# Nanobody edits against a ribonucleoside-diphosphate reductase glutaredoxin subunit

The target was the ribonucleoside-diphosphate reductase class Ib glutaredoxin subunit from Paenibacillaceae.

Target sequence: MSIKVYWREHCSQCKSVIEYFEEKKLPVDTIDVTYDQDKFQEMLSLGGIATPLIVIGEHVIHSFDRQKLDRMLEGVH

Starting nanobody, numbered sequentially along the chain: QVQLQESGGGLVQPGGSLRLSCAASGRSSNIHAMGWFRQAPGKGREFVASIGIITGRTDYTDSVKGRFTISRDNAKNTMYLQMNNLKPEDTATYYCARLERIYPDNSPENYNHWGQGTQVTVSS

Predicted complex (target, then binder):
């Protein structure tokens, strides 16, 4: 199962999301869209209009919610 | 494509200090952290320190805690390692490295891009 986080500079919620995943010690692709038009378009194609965008498998999460993320990750080894 | 260049190595007496620099050029959107590794002759690359690009969170191997400080200047796209109270056992080639993903450990196999290395020699 893959986990991706799309983030940008000057995004305080993005810092919180990255800190959460560092705490969980899970492999996560961290994608900086600040200056990369291709990666920004990739984010938009997933329905993400703002950072952070969190993608866990097929699920797209548009905001940081620790309880929701904890619940989603319970079935991940 | 990302390129990394270390500088600041040299010969120093025990108890001395050095400051290593790692300048990054080029851009890649996959970025999580940068780190320093070192390799003594006949040994594998050993994790020294890392700093998270977004978070600023630092991590150090036990043998350097309290003596080494990792930092980053976002404006210059440069990472630093301040090494104080140097010991002969710190003698090694020091490499900067770039990590594109969060991983559970600091294994060198997790890092995607490497500099060419700079020599640090601590000898009386």
């Amino acid at each position: 199962m893959s986990i991706k986080v799309y983030w940008r500079e000057h995004c305080s919620q993005c810092k919180s999301v990255i800190e959460y995943f560092e705490e969980k010690k899970l492999p996560v692709d961290t994608i900086d869209v600040t200056y990369d038009q291709d990666k920004f378009q990739e984010m938009l194609s997933l329905g993400g209009i703002a950072t952070p965008l969190i993608v866990i498998g097929e699920h797209v999460i548009h905001s940081f919610d620790r309880q929701k993320l904890d619940r989603m990750l319970e079935g991940v080894h | 494509q990302v390129q990394l260049q270390e500088s600041g190595g040299g010969l120093v007496q025990p108890g001395g200090s050095l400051r290593l620099s790692c300048a990054a050029s080029g851009r890649s959107s996959n970025i999580h952290a940068m780190g320093w590794f070192r390799q003594a002759p006949g040994k594998g690359r050993e994790f020294v320190a890392s700093i998270g690009i977004i978070t600023g969170r630092t991590d150090y191997t036990d043998s350097v805690k309290g003596r080494f400080t990792i930092s980053r200047d976002n404006a210059k796209n440069t990472m630093y390692l301040q090494m104080n109270n140097l010991k002969p056992e710190d003698t090694a080639t020091y490499y900067c490295a770039r990590l594109e993903r969060i991983y559970p450990d600091n294994s060198p196999e997790n890092y995607n891009h490497w500099g060419q290395g700079t020599q640090v020699t601590v000898s009386s």

All structures and outcomes here were computed, and none was measured in the laboratory.

## Variant 1

R101F, in CDR3, was computed to be unfavorable. The binder's Arg101 had lain against target Asp29 and formed a salt bridge with it. Phenylalanine could not replace that charge pairing, which probably explained the loss, although the variant could not be placed reliably. The starting sequence remained the working design.

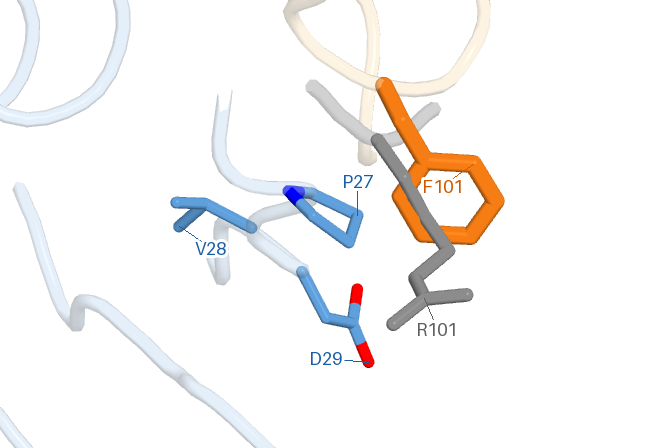
R101F near target Pro27, Val28 and Asp29, with the old side chain gray, the new one orange and target residues blue. The close-ups each come from a single predicted structure, whose polar contacts are dashed; some don't hold up in repeat predictions, and the text doesn't count them.

## Variant 2

T55H with I102L was predicted to be harmless but no improvement, and was not kept. In CDR2, Thr55 had rested on target Ile18 and Glu19. In CDR3, Ile102 had covered target Phe21, Glu22, Val28 and Thr30, with a backbone hydrogen bond to Val28. Leucine preserved the greasy character, but the variant's position was too uncertain to show which contacts survived.

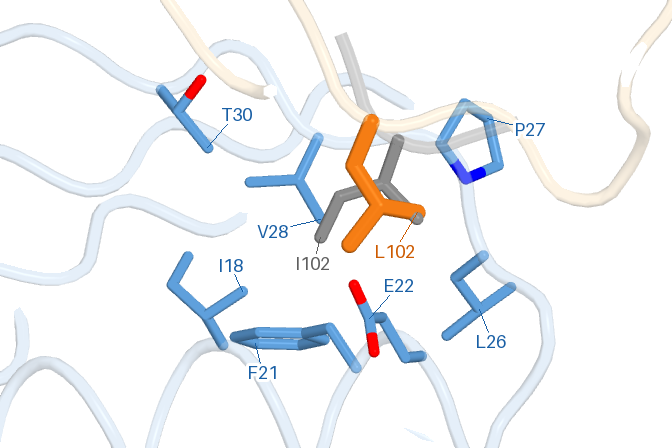
I102L beside target Phe21, Glu22, Val28 and Thr30.

## Variant 3

With I54V and L99N, the modelled interaction got stronger, and this became the working design. The shorter Val54 in CDR2 kept contact with target Trp7, Lys15 and Ile18 but no longer reached Cys14. CDR3 position 99 made no lasting contact either way.

Binder Thr55 gained packing and a hydrogen bond with target Glu22. Meanwhile, binder Arg27 left target Tyr35, binder His32 stopped packing against Glu22, and binder Glu100 lost its backbone bond to target Thr30. CDR2 may have settled better against the target's helix, but neither edit could be credited alone.

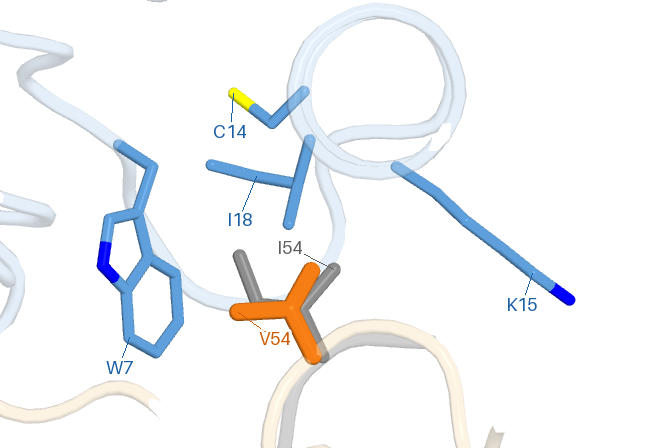
I54V among target Trp7, Cys14, Lys15 and Ile18.

## Variant 4

I31V, V54I and Y103R together were expected to hurt, and were dropped. Ile31 in CDR1 had hydrogen-bonded to target Thr30 through its backbone, while Tyr103 in CDR3 had no persistent contact. V54I restored the original side chain beside target Trp7, Lys15 and Ile18. Without a dependable model of the complex, the cause stayed unclear.

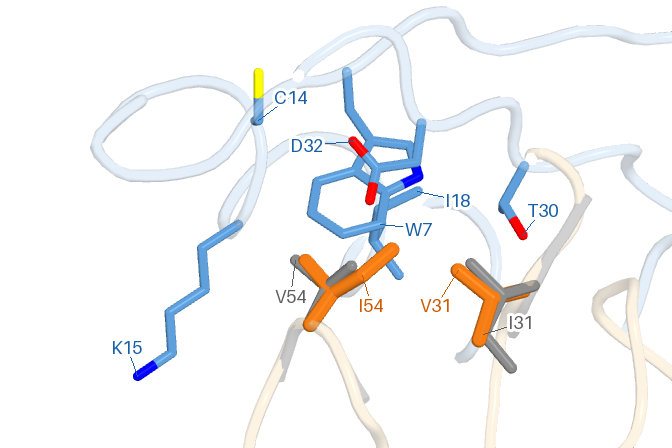
V54I and I31V near target Trp7, Lys15, Ile18 and Thr30.

## Variant 5

The combination of R27N, I31S and G52H was predicted to be harmful and was set aside. Binder position 27 stayed off the target. Ser31 still hydrogen-bonded to target Thr30, but the backbone-to-backbone pairing was gone. In CDR2, His52 bonded to target Glu22, which glycine had only grazed.

Binder His32 switched from Glu22 to target Val28. Binder Val54 traded target Lys15 for Thr30, and binder Ser29 stopped packing against target Asp36. The new hydrogen bonds apparently did not pay for this rearrangement.

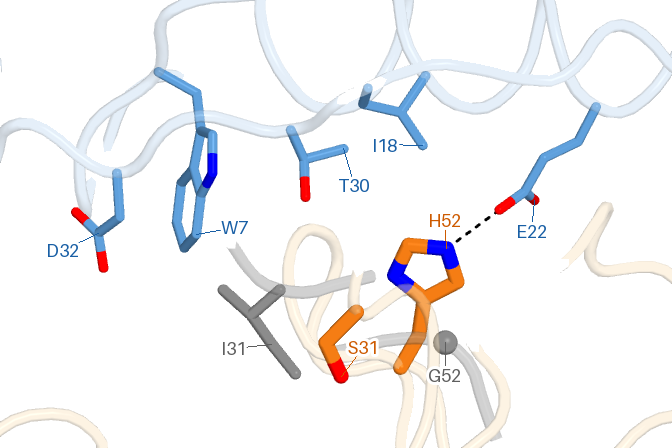
I31S and G52H with target Trp7, Ile18, Glu22 and Thr30.

## Variant 6

N30S, T55L and E100D weakened the modelled interaction and were discarded. Binder Asn30 and Glu100 had only skimmed the target. Leucine at binder position 55 removed the hydroxyl that suited target Glu22, a plausible cost, but the new geometry was unresolved and no edit was isolated.

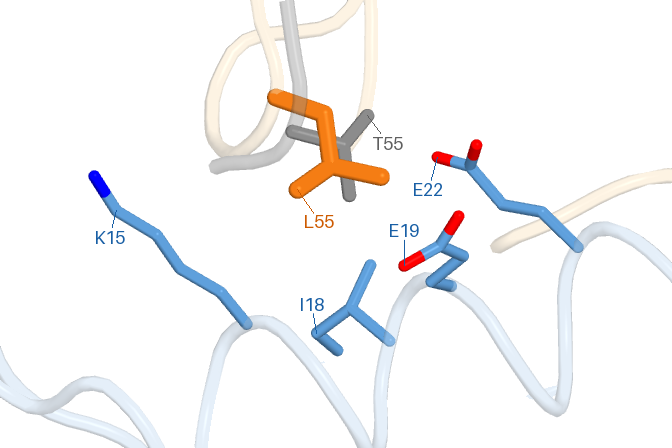
T55L facing target Lys15, Ile18, Glu19 and Glu22.

## Variant 7

G52R plus P104V was computed to be unfavorable, leaving the working design unchanged. Despite its positive charge, binder Arg52 only brushed target Glu22. Val104 in CDR3 leaned on target Lys25, as proline had. Binder His32 regained packing against Glu22, but binder Thr55 lost both its packing and its hydrogen bond there, which may have mattered more.

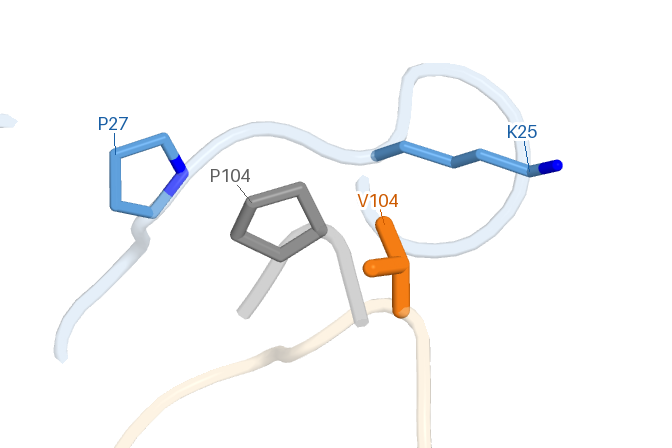
P104V next to target Lys25 and Pro27.

## Variant 8

T55S alone was expected to help, and it entered the working design. Serine kept the hydrogen bond to target Glu22 while giving up threonine's packing against target Ile18, Glu19 and Glu22. Binder Arg57, also in CDR2, now settled against Glu22. The hydroxyl seemed to be the useful part of threonine, and shedding the methyl may have eased the fit against this acidic helix.

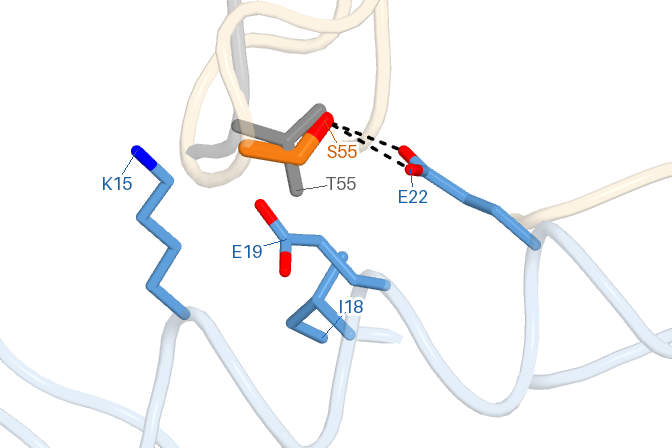
T55S opposite target Ile18, Glu19 and Glu22.

## Variant 9

R27W, R101A and I102R were predicted to be very harmful together and were not adopted. Binder Arg27, by then back against target Tyr35, became a bulky aromatic. Ala101 could not form the salt bridge to target Asp29, and Arg102 brought charge to the position facing target Phe21 and Val28. Either CDR3 edit could have been costly, but no trustworthy arrangement emerged.

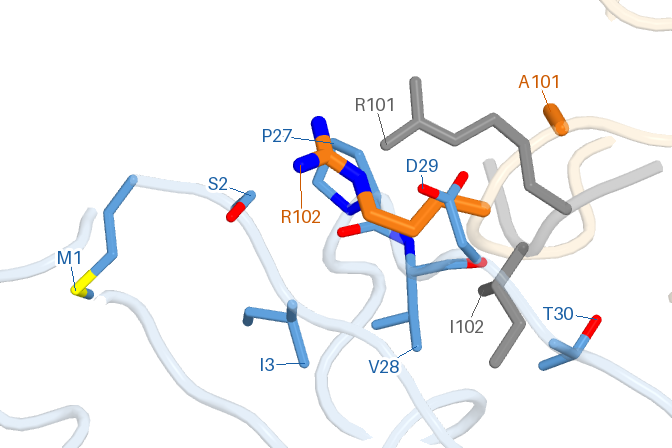
I102R and R101A, overlaid on the earlier design's pose, near target Pro27, Val28, Asp29 and Thr30.

## Variant 10

The modelled interaction got much weaker with S29G and S55P, so neither was retained. Ser29 in CDR1 had paired its backbone with target Asp32 and made further hydrogen bonds to that backbone and to target Asp36. Binder Ser55 had bonded to target Glu22. Both hydroxyls were removed, and glycine and proline may also have altered the loops, though the variant's placement was uncertain.

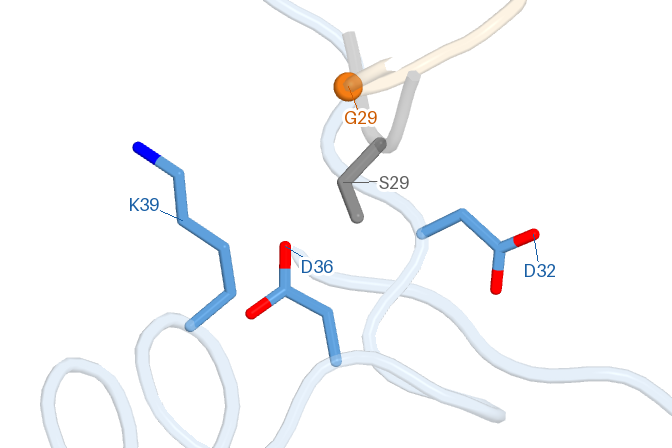
S29G, superimposed on the earlier design's pose, near target Asp32, Asp36 and Lys39.

## Variant 11

I31V with R57F was computed to be roughly neutral, and the working design stood. Binder Phe57 lay across target Glu22 and reached Glu23. Binder Ser55, Arg101 and Pro104 gained contact with target Glu19, Val28 and Pro27, respectively. However, binder Val31 lost the backbone bonds to target Thr30, and binder Ser29 lost its bonds to target Asp32 and Asp36. Added packing may have offset the loosened CDR1.

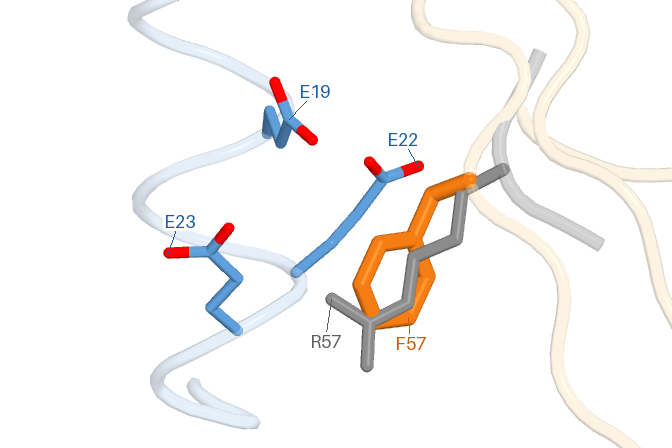
R57F alongside target Glu19, Glu22 and Glu23.

## Variant 12

S29H, H32E and I102H were expected to hurt badly and were rejected. In CDR1, His29 put a ring where serine had bonded to target Asp32 and Asp36, and Glu32 replaced a hydrogen-bond partner of target Glu22 with a like charge. His102 made a hydrophobic CDR3 contact more polar. All were plausible liabilities, but the complex could not be modelled with confidence.

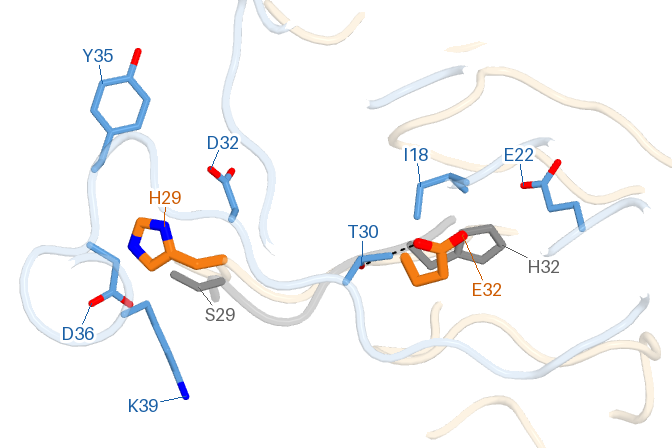
S29H and H32E near target Glu22, Asp32 and Asp36.

## Variant 13

S29E paired with R101F was computed to be strongly unfavorable and went no further. The binder gained a carboxylate at a position facing target Asp32 and Asp36, and lost the arginine that paired with target Asp29. The binding mode was undefined, but repulsion may have compounded the penalty seen earlier for R101F alone.

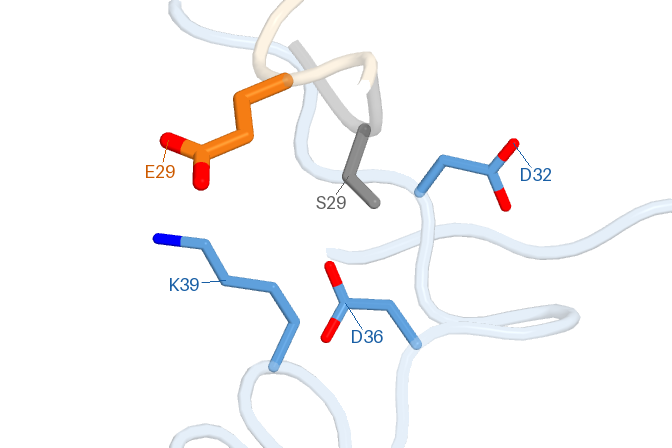
S29E by target Asp32, Asp36 and Lys39.

## Variant 14

S55Y and R101H made the modelled interaction far weaker and were left behind. Tyrosine moved the binder's hydroxyl well beyond where serine had met target Glu22. Histidine, short and mostly uncharged, was probably a poor partner for target Asp29. No reliable structure was available to check either explanation.

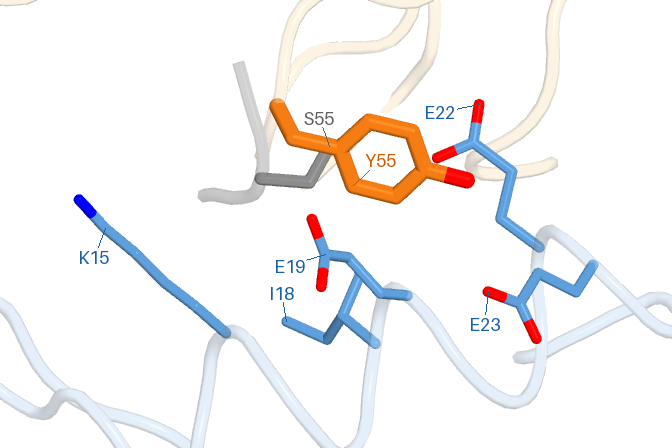
S55Y near target Ile18, Glu19, Glu22 and Glu23.

## Variant 15

G56D, E100D and Y111F were predicted to be helpful, and all joined the working design. Binder positions 56 in CDR2 and 111 in CDR3 had no stable target contact before or after. Asp100 only grazed target Thr30, like the glutamate before it, and binder Pro104 lost contact with target Lys25. The contacts did not explain the gain, which might have reflected loop conformation.

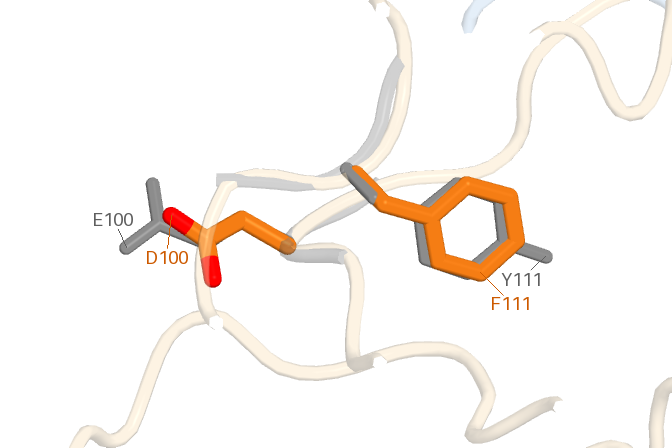
E100D and Y111F, with no target residue close enough to be drawn.

## Variant 16

S55H, D100N and R101Q were expected to hurt severely, and the working design was kept. Binder position 100 had been marginal, but His55 replaced the serine bonded to target Glu22, and neutral Gln101 could not form a salt bridge with target Asp29. The geometry was again uncertain. Since His55 had been tolerated in variant 2, albeit alongside another edit, the lost arginine was the likelier cause.

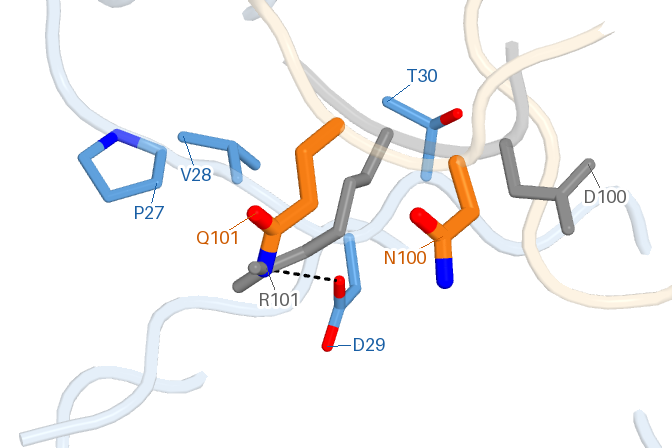
R101Q and D100N near target Pro27, Val28, Asp29 and Thr30.

## The final design and what this target wants

The best design was variant 15, carrying I54V, T55S, G56D, L99N, E100D and Y111F. Its interface was modelled confidently, and it was predicted to be far better than the start.

Final sequence: QVQLQESGGGLVQPGGSLRLSCAASGRSSNIHAMGWFRQAPGKGREFVASIGIVSDRTDYTDSVKGRFTISRDNAKNTMYLQMNNLKPEDTATYYCARNDRIYPDNSPENFNHWGQGTQVTVSS

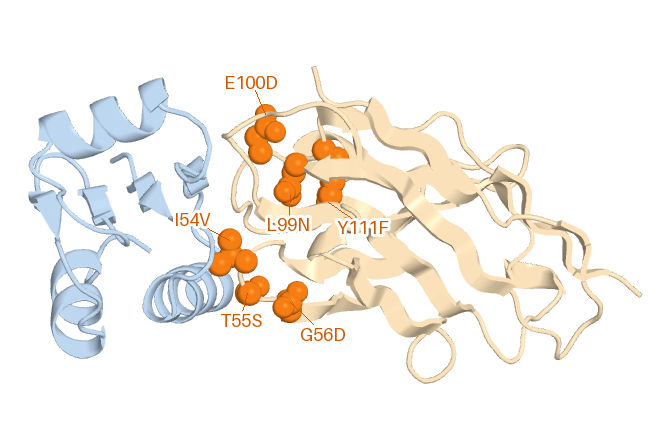
The final complex, with the target pale blue, the binder pale orange and side chains that differ from the start as orange spheres.

The predictions favored hydrogen-bond donors and positive charge facing the target's acidic residues. In CDR3, that meant Arg101 paired with target Asp29, and every variant replacing this arginine fared worse. Beside it, hydrophobic Ile102 covered target Phe21 and Val28, while Pro104 rested on target Pro27.

In CDR2, the models favored a compact hydrophobic Val54 against target Trp7, Lys15 and Ile18, and a small hydroxyl at position 55 for target Glu22. Serine there was the only gain traced to a single edit. Binder Arg57 finished in a salt bridge with target Glu23, although phenylalanine was tolerated in combination.

In CDR1, the preferred arrangement had Arg27 against target Tyr35, small polar Ser29 bonded to target Asp32 and Asp36, Ile31's backbone paired with target Thr30, and His32 bonded to target Glu22.

The predictions argued most clearly against removing Arg101. On the weaker evidence of combined edits, they also disfavored replacing binder Ser29, placing an acid at binder position 32, enlarging Gly52, or putting a polar or charged side chain at position 102.